# Mutating a minibinder against a cytochrome b5 heme-binding domain protein

The target was a cytochrome b5 heme-binding domain-containing protein from Basidiomycota, possibly just one domain of it.

Target sequence: MQPPRDDLAPPKDDPYTLEDLRQFDGRDESKPIYVSVKGTVFDVTRKAEVYGLGRSYNVFAGKDPSKGMGMSSLKEEDALPDYSGLNEADRGVLDDWYNFFTLRYDIVGKVVDHPQVLAPLDEANVAASAKDKEKESAPPTSSA

Starting minibinder sequence: SEEARKKIFNIKFLVEEVIDDVDEETRELKEALKEALEKAESEEEQIEAIRRFLEEIEKVGGGGDLSLFFRLFNRQ

Predicted complex (target, then binder):
């Protein structure tokens, strides 16, 4: 695994819906540009020359385009979050892009209404988060 | 072929991601690749242009990004 860049911020786990992401598609220069990959939201603003409005990969901006990234497509109809239909080779390509993004871009949150990646399975499972406190009868899972 | 199309797409996308405008040597290699891809008349010519690009970028010593180029180009 490639080492992370030394200027990356610590990962955040803020919640985003797919609809929330749409405002971060580069059309508003006062806002960052986000791309979600496999349900993880990345801040790609420093590559606005790639993802910005009118740029070659803007179709990915403000979305979770995991399907399209795996199948190597810039079609808007393929820029969709559900990647369950990818064959093994295309899933490998998606996973390579995911790993590349984790090494190069700040993680700003997660997609909470993702059709495939719905739970924070490998994270500290909502433990210690302020939103987790709403279930006071439930014990914290991974942070205990 | 669909396999060739995907390889060409992935290399073009990665080139845009890892571009460093301040590193003239890698920028020249990117521009040469872009020109070769525009002039190519077949997928076979595009694949050969990418192969030559990978040979040149390897000589420059691209570090960790280089391994991803080869993974994307050689994936079956």
């Amino acid at each position: 695994m490639q080492p992370p860049r030394d200027d990356l911020a610590p990962p955040k786990d803020d919640p985003y819906t797919l609809e929330d992401l749409r405002q971060f598609d580069g059309r508003d220069e006062s806002k960052p540009i986000y791309v979600s990959v496999k349900g993880t939201v990345f801040d790609v603003t420093r590559k606005a020359e790639v993802y910005g409005l009118g740029r070659s990969y803007n179709v990915f901006a403000g979305k979770d385009p995991s399907k399209g990234m795996g199948m190597s497509s810039l079609k808007e109809e393929d820029a969709l979050p559900d990647y369950s239909g990818l064959n093994e080779a295309d899933r490998g390509v998606l996973d390579d892009w995911y790993n590349f993004f984790t090494l190069r871009y700040d993680i700003v949150g997660k997609v909470v209404d993702h059709p495939q990646v719905l739970a924070p399975l490998d994270e500290a499972n909502v433990a210690a988060s302020a939103k987790d406190k709403e279930k006071e009868s439930a014990p914290p899972t991974s942070s205990a | 072929s669909e396999e060739a199309r995907k390889k060409i797409f992935n290399i073009k996308f990665l080139v845009e991601e890892v571009i460093d405008d301040v590193d003239e040597e890698t920028r020249e290699l990117k521009e040469a690749l872009k020109e070769a891809l525009e002039k190519a008349e077949s997928e076979e010519e595009q694949i050969e242009a990418i192969r030559r690009f990978l040979e040149e970028i390897e000589k420059v010593g691209g570090g960790g990004d280089l391994s991803l180029f080869f993974r994307l180009f050689n994936r079956q």

All structures and all changes in binding described here were computed, not measured.

Step 1. T26V and E35K, in the binder's second helix, were combined with D65I in its fourth. None of the old residues had a lasting contact with the target. The mutant ranked lower than the parent sequence and was dropped. Only Ile65 reached the target, resting against Phe100, so the contacts did not explain the decline.

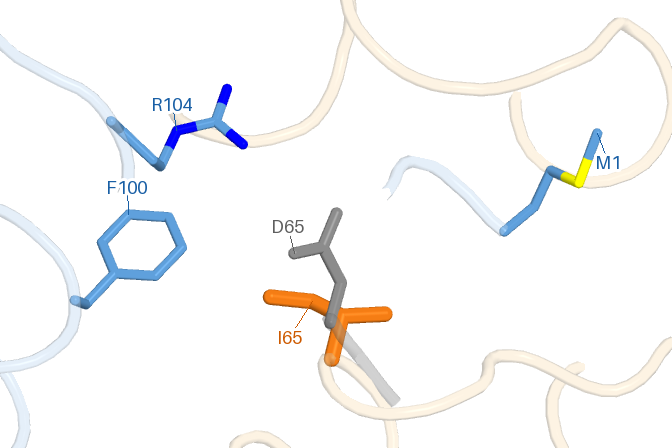
D65I near the target's Met1, Phe100 and Arg104, with the old side chain gray, the new one orange and target residues blue. Only one of the repeated predictions is pictured each time, with dashes for its possible hydrogen bonds; the description keeps to bonds found in a majority of the models.

Step 2. L14I altered a first-helix leucine that lay against the target's Trp97 and Phe100. The modelled interface deteriorated, and Leu14 stayed. Ile14 kept Trp97 but lost Phe100, and new contacts elsewhere, including a hydrogen bond from binder Asn10 to Trp97, did not compensate. Isoleucine branches closer to the backbone than leucine, which probably kept it from spanning both rings.

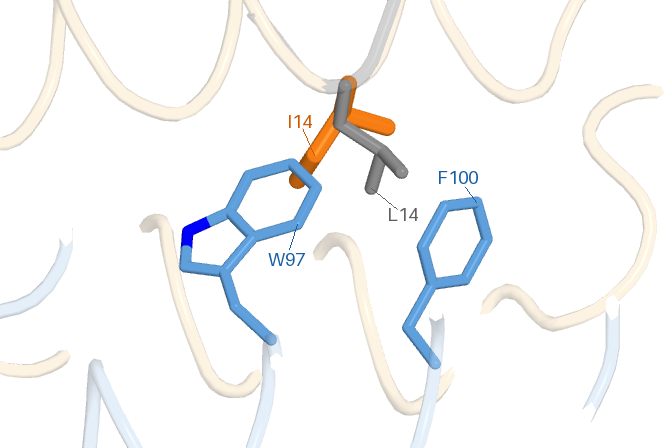
L14I beside the target's Trp97 and Phe100.

Step 3. N10H replaced a first-helix asparagine that hydrogen-bonded to the target's Ser72. By the model, the mutant was far less likely to bind, and it was discarded. It could not be placed reliably on the target, so no new contacts could be read. Histidine can form hydrogen bonds too, but its ring may have been too bulky for this spot.

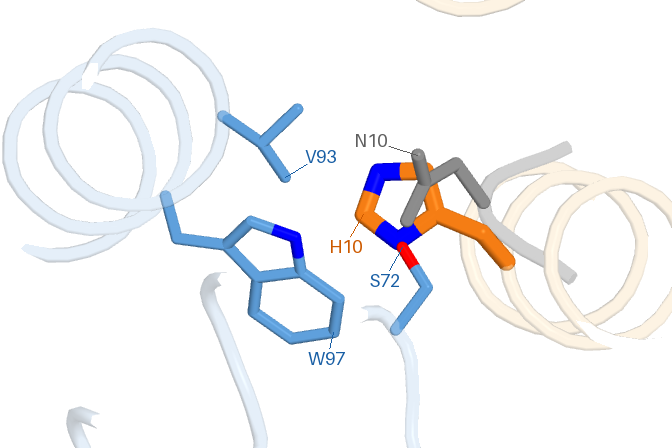
N10H with the target's Ser72, Val93 and Trp97.

Step 4. F9M, L14F and D65W were made together. Binder Phe9 had rested along the target's Ser72, Ser73 and Leu74, Leu14 had touched Trp97 and Phe100, and Asp65 had no regular partner. The combination was computed to be unfavorable and was not kept. Met9 lost Ser73, Phe14 lost Phe100 and only grazed Trp97, and Trp65 met the target's Gln2. Poorer packing along the first helix was a plausible cause, though no single mutation could be blamed.

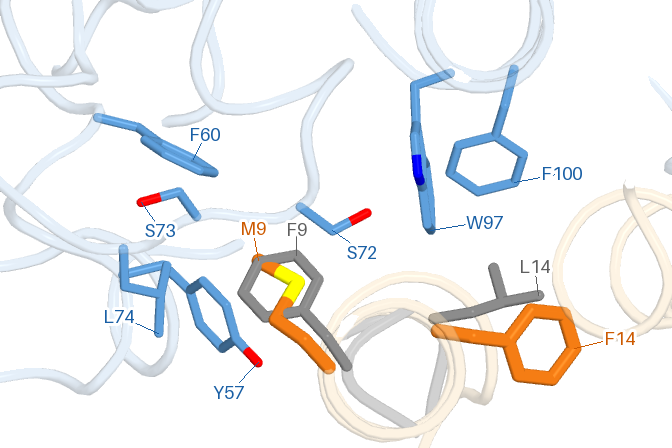
F9M and L14F among the target's Ser72, Ser73, Leu74, Trp97 and Phe100.

Step 5. Next came K7R, L14M and L72F. Binder Lys7 had made no persistent contact, Leu14 had bridged the target's Trp97 and Phe100, and Leu72, in the fourth helix, had also leaned on Trp97. This variant ranked lower, leaving the parent sequence unchanged. Arg7 found no partner and Phe72 retained Trp97, but Met14 lost Phe100. Isoleucine, phenylalanine and methionine at position 14 had all given up that contact, suggesting that leucine's shape mattered beyond its hydrophobicity.

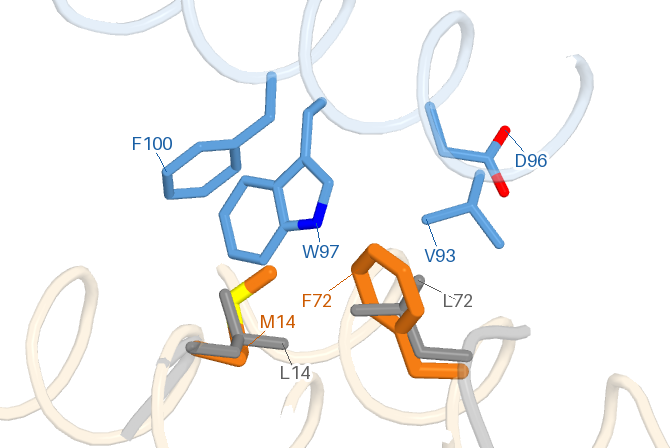
L72F and L14M near the target's Val93, Asp96, Trp97 and Phe100.

Step 6. E17R reversed a charge in the first helix. Binder Glu17 had hydrogen-bonded to the target's Tyr51 and Tyr105, lain against both and Phe100, and made a backbone hydrogen bond with Lys47. The mutation was computed to be strongly unfavorable and was rejected. No dependable binding arrangement emerged. A carboxylate readily accepts hydrogen bonds from tyrosine hydroxyls, whereas arginine's side chain is a donor, so the network probably could not form.

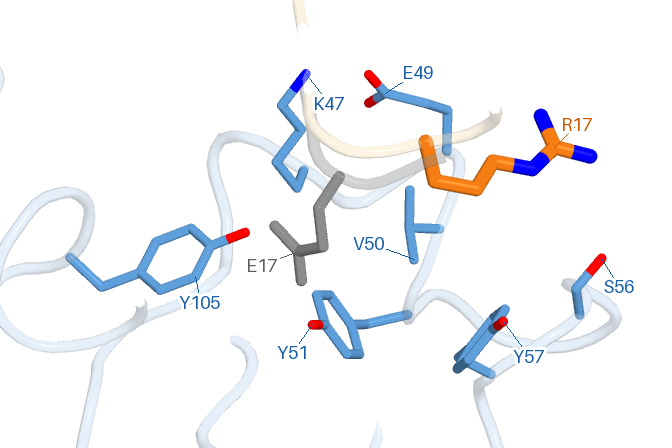
E17R with the target's Lys47, Tyr51, Tyr57 and Tyr105.

Step 7. F9G removed the binder ring that covered the target's Ser72, Ser73 and Leu74. The design ranked far lower, so Phe9 remained. The model could not settle on how the mutant sat. Glycine offers no side chain for packing and also destabilizes helices, and either effect could have contributed.

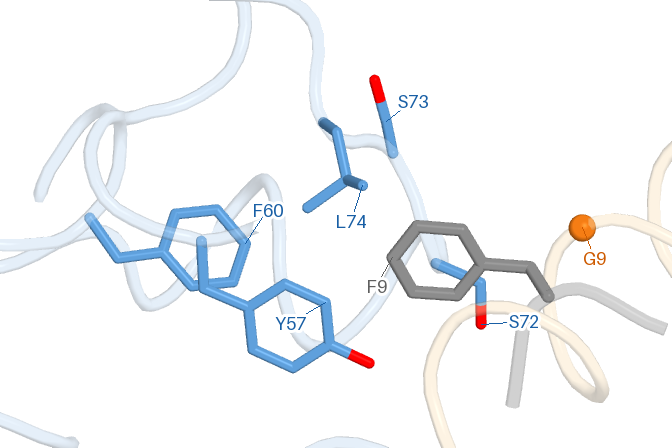
F9G beside the target's Ser72, Ser73 and Leu74.

Step 8. K6R, A49I and L72Y were introduced at once. Binder Lys6 had touched the target's Ser72 and formed a salt bridge with Asp90, Ala49 in the third helix had no stable contact, and Leu72 had met Trp97. The modelled interface deteriorated, and the set was dropped. Arg6 preserved both lysine contacts and Ile49 made none, but Tyr72 lost Trp97. Binder Leu68 and Arg71 also lost the target's Asp96, and Arg75 lost Gly92, hinting that the fourth helix had loosened.

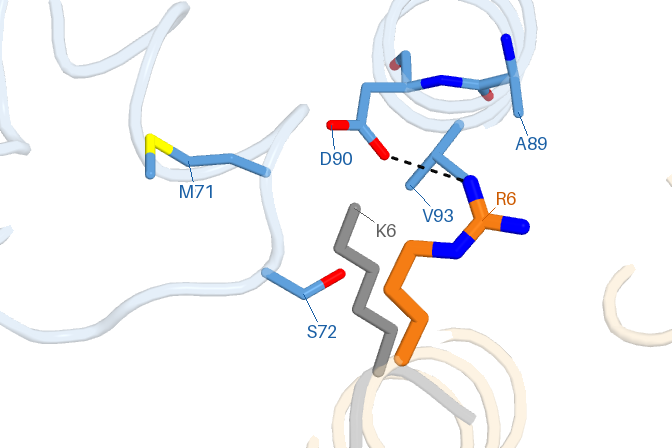
K6R near the target's Ser72, Ala89, Asp90 and Val93.

Step 9. L72A shortened the binder leucine that rested on the target's Trp97. The model judged the mutant less likely to bind, and Leu72 was retained. Ala72 did not reach Trp97, and the same fourth-helix contacts vanished as in step 8. Leucine and phenylalanine had held this contact while alanine and tyrosine had not, so a sizeable, fully nonpolar side chain seemed to seat the helix.

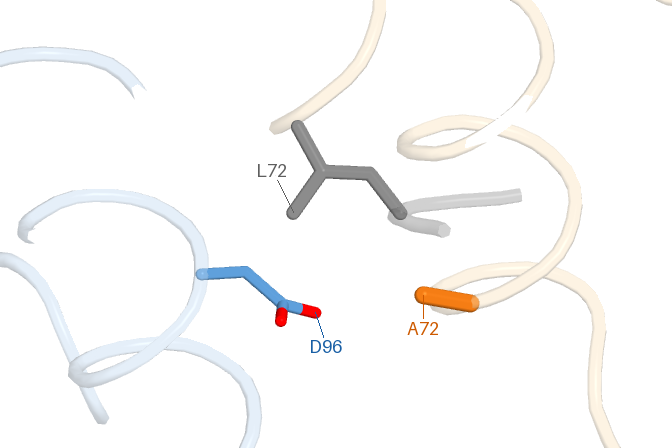
L72A with the target's Asp96, the old binder superimposed on the new pose.

Step 10. D65I was tried alone, replacing an aspartate with no consistent target contact. It was computed to be favorable, and the mutant became the parent sequence. Ile65 only brushed the target's Gln2, too little to explain the gain. Removing a charge near the target's Phe100 may have helped. The result also pointed to T26V or E35K as the liability in step 1.

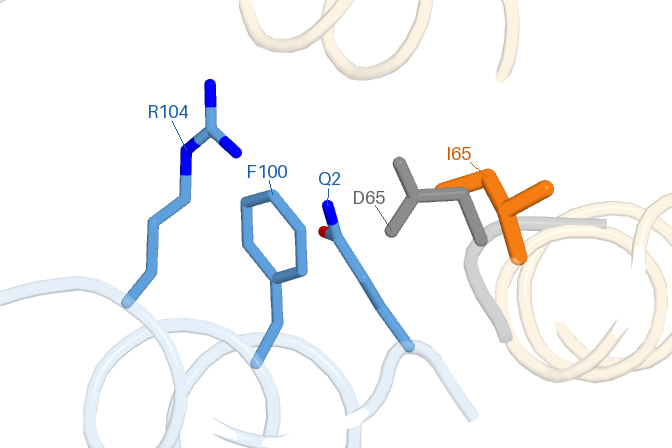
D65I near the target's Gln2, Phe100 and Arg104.

Step 11. R71K exchanged the fourth-helix arginine that formed a salt bridge with the target's Asp96. The ranking was essentially unchanged, and the mutation was not adopted. Lys71 made the same bridge, so either positive side chain appeared adequate.

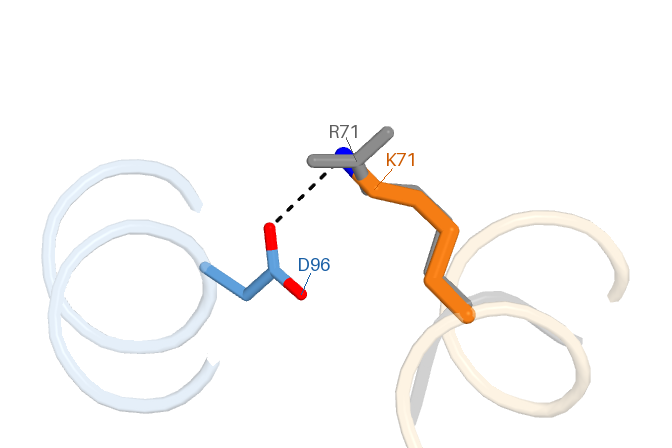
R71K facing the target's Asp96.

Step 12. D21P altered the loop after the binder's first helix, where Asp21 in the current parent sequence formed a salt bridge with the target's Arg104. The modelled interface deteriorated sharply, and Asp21 stayed. Pro21 had no lasting contact. The missing charge pair probably mattered, although proline's rigid backbone could also have distorted the loop.

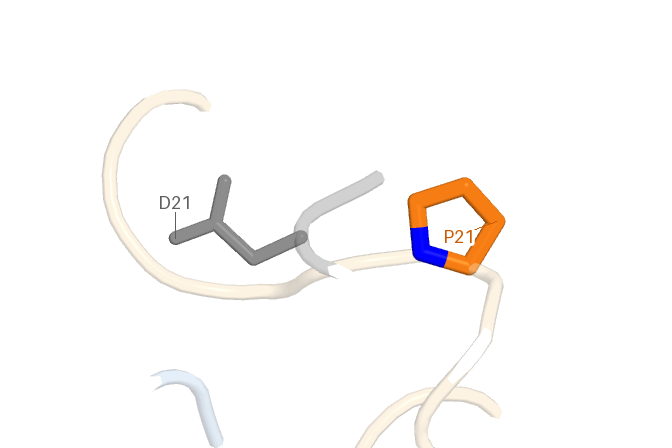
D21P, with the old binder superimposed on the new pose and no target residue close enough to draw.

Step 13. Q76N shortened the binder's C-terminal residue, which only skimmed the target's Ala89. The variant ranked about level with the parent sequence and was not carried forward. Asn76 touched Ala89 just as lightly, as befitted a peripheral position.

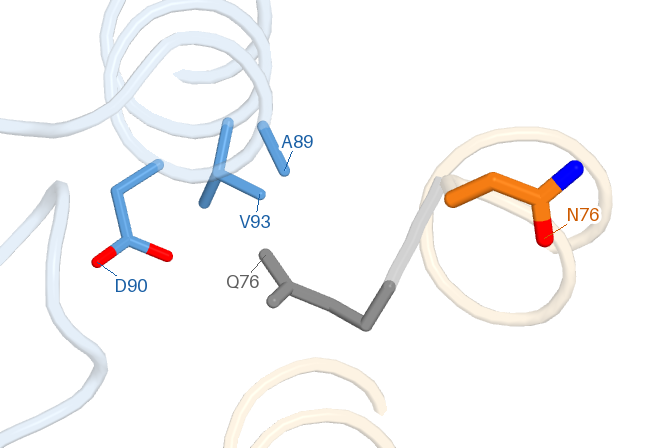
Q76N near the target's Ala89, Asp90 and Val93.

Step 14. T26V, on its own, replaced a second-helix threonine that had no regular contact with the target. The mutant was much less likely to bind, by the model, and was discarded. Val26 made no contact either, so the interface offered no explanation. Valine resembles threonine in shape but lacks its hydroxyl, which may have supported the binder's own fold.

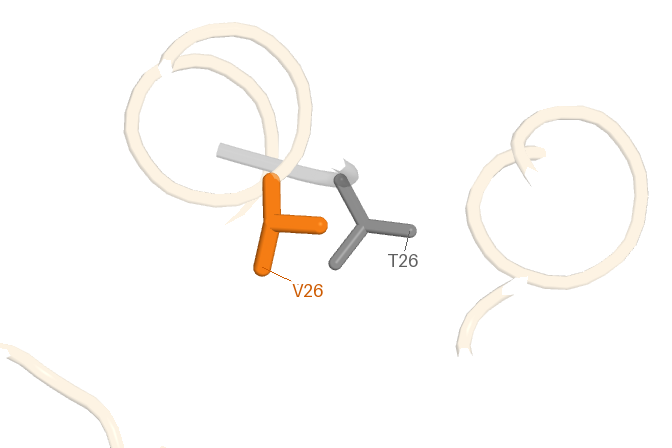
T26V, with no target residue near enough to be drawn.

Step 15. E17K changed the binder glutamate that hydrogen-bonded to the target's Tyr51 and Tyr105 and, in this parent sequence, also formed a salt bridge with Arg104. It ranked far lower, and Glu17 was kept. As with arginine, no trustworthy placement was found. Both results fitted a site that needed a hydrogen-bond acceptor and, flanked by the target's Lys47 and Arg104, repelled positive charge.

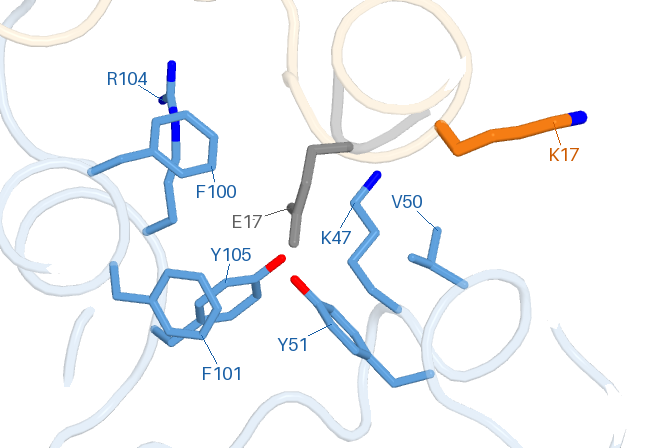
E17K among the target's Lys47, Tyr51, Phe100, Arg104 and Tyr105.

Step 16. E3T, L37F and R71K were combined. Binder Glu3 and Leu37, in the first and second helices, had no persistent target contacts, while Arg71 paired with the target's Asp96. The modelled interface improved, and all three mutations entered the parent sequence. Lys71 kept the salt bridge, and Thr3 and Phe37 stayed off the target. Since R71K alone had been neutral, the gain probably involved one or both of the others, but the contacts did not show how.

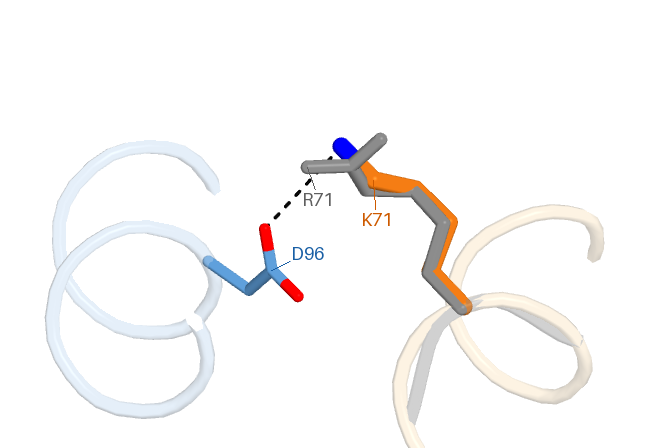
R71K and the target's Asp96.

Step 17. E16D came with T26V and E28K. Binder Glu16 had lain against the target's Tyr57, while the two second-helix residues had no stable partners. The trio was computed to be unfavorable and was set aside. Asp16 added a hydrogen bond to Tyr57, and Val26 and Lys28 made no contacts, but binder Phe13 and Arg75 lost backbone hydrogen bonds with the target's Tyr57 and Gly92, respectively. Given step 14, T26V was a suspect, and the effect of E16D itself remained unknown.

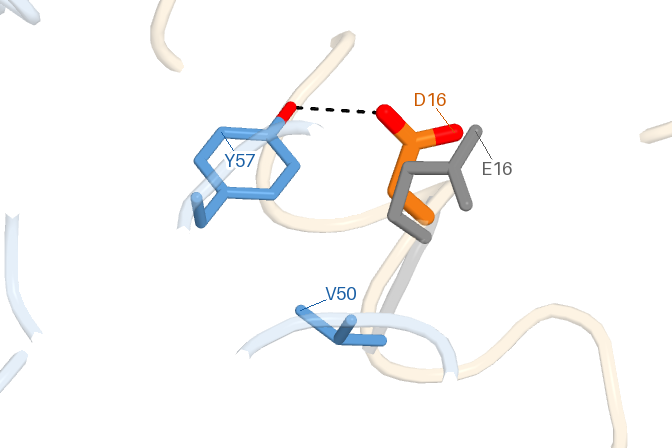
E16D beside the target's Val50 and Tyr57.

Step 18. V18L enlarged a first-helix residue that rested on the target's Phe100. By the model, binding was about as likely as before, and Val18 stayed. Leu18 made the same contact, suggesting room for either aliphatic side chain.

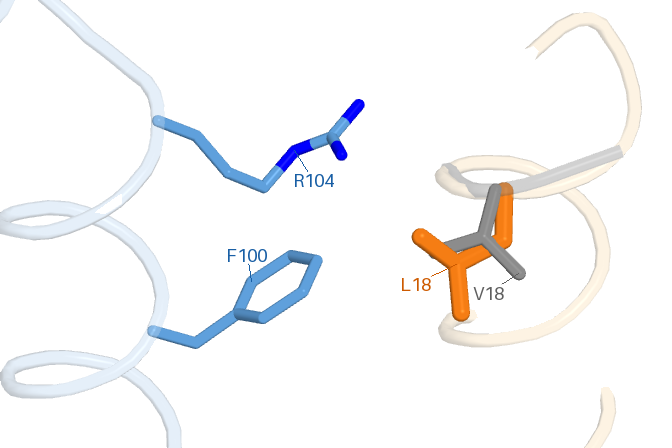
V18L near the target's Phe100 and Arg104.

The best design was the parent sequence established in step 16, carrying E3T, L37F, D65I and R71K. It ranked far higher than the starting design, and its interface was predicted with confidence.

Final minibinder sequence: SETARKKIFNIKFLVEEVIDDVDEETRELKEALKEAFEKAESEEEQIEAIRRFLEEIEKVGGGGILSLFFKLFNRQ

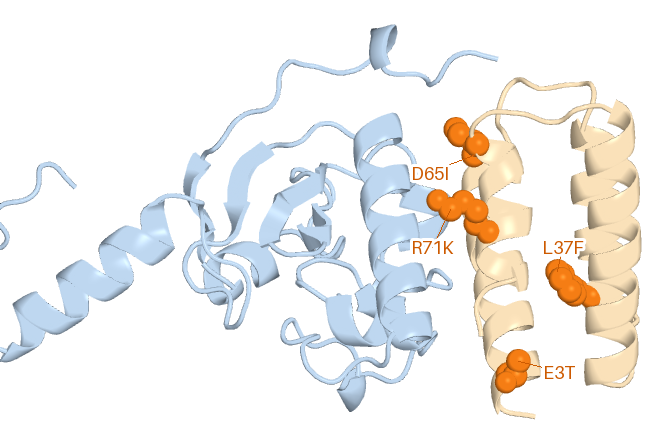
The final complex, with the target pale blue, the binder pale orange and side chains that differ from the start as orange spheres.

The predictions favored a binder whose first helix covered the target's aromatic surface. Binder Phe13, never mutated, sat among the target's Tyr51, Tyr57, Phe60 and Trp97. Position 14 did best as leucine, spanning Trp97 and Phe100, and position 18 accepted valine or leucine. Position 9 favored a large ring against the target's Ser72 to Leu74, and position 10 a compact amide bonded to Ser72. Along the binder's fourth helix, Leu68 and Leu72 supplied further nonpolar packing, and isoleucine was preferred to aspartate at 65.

Around that core, the predictions favored complementary charges: binder Glu17 for the target's Tyr51, Tyr105 and Arg104, Asp21 for Arg104, Lys6 for Asp90, and lysine or arginine at 71, with Arg75, for Asp96. They argued against positive charge at binder position 17, glycine at 9, histidine at 10, isoleucine at 14, proline at 21 and alanine at 72. Valine at 26 was also strongly disfavored, a reminder that residues away from the interface could still shift predicted binding.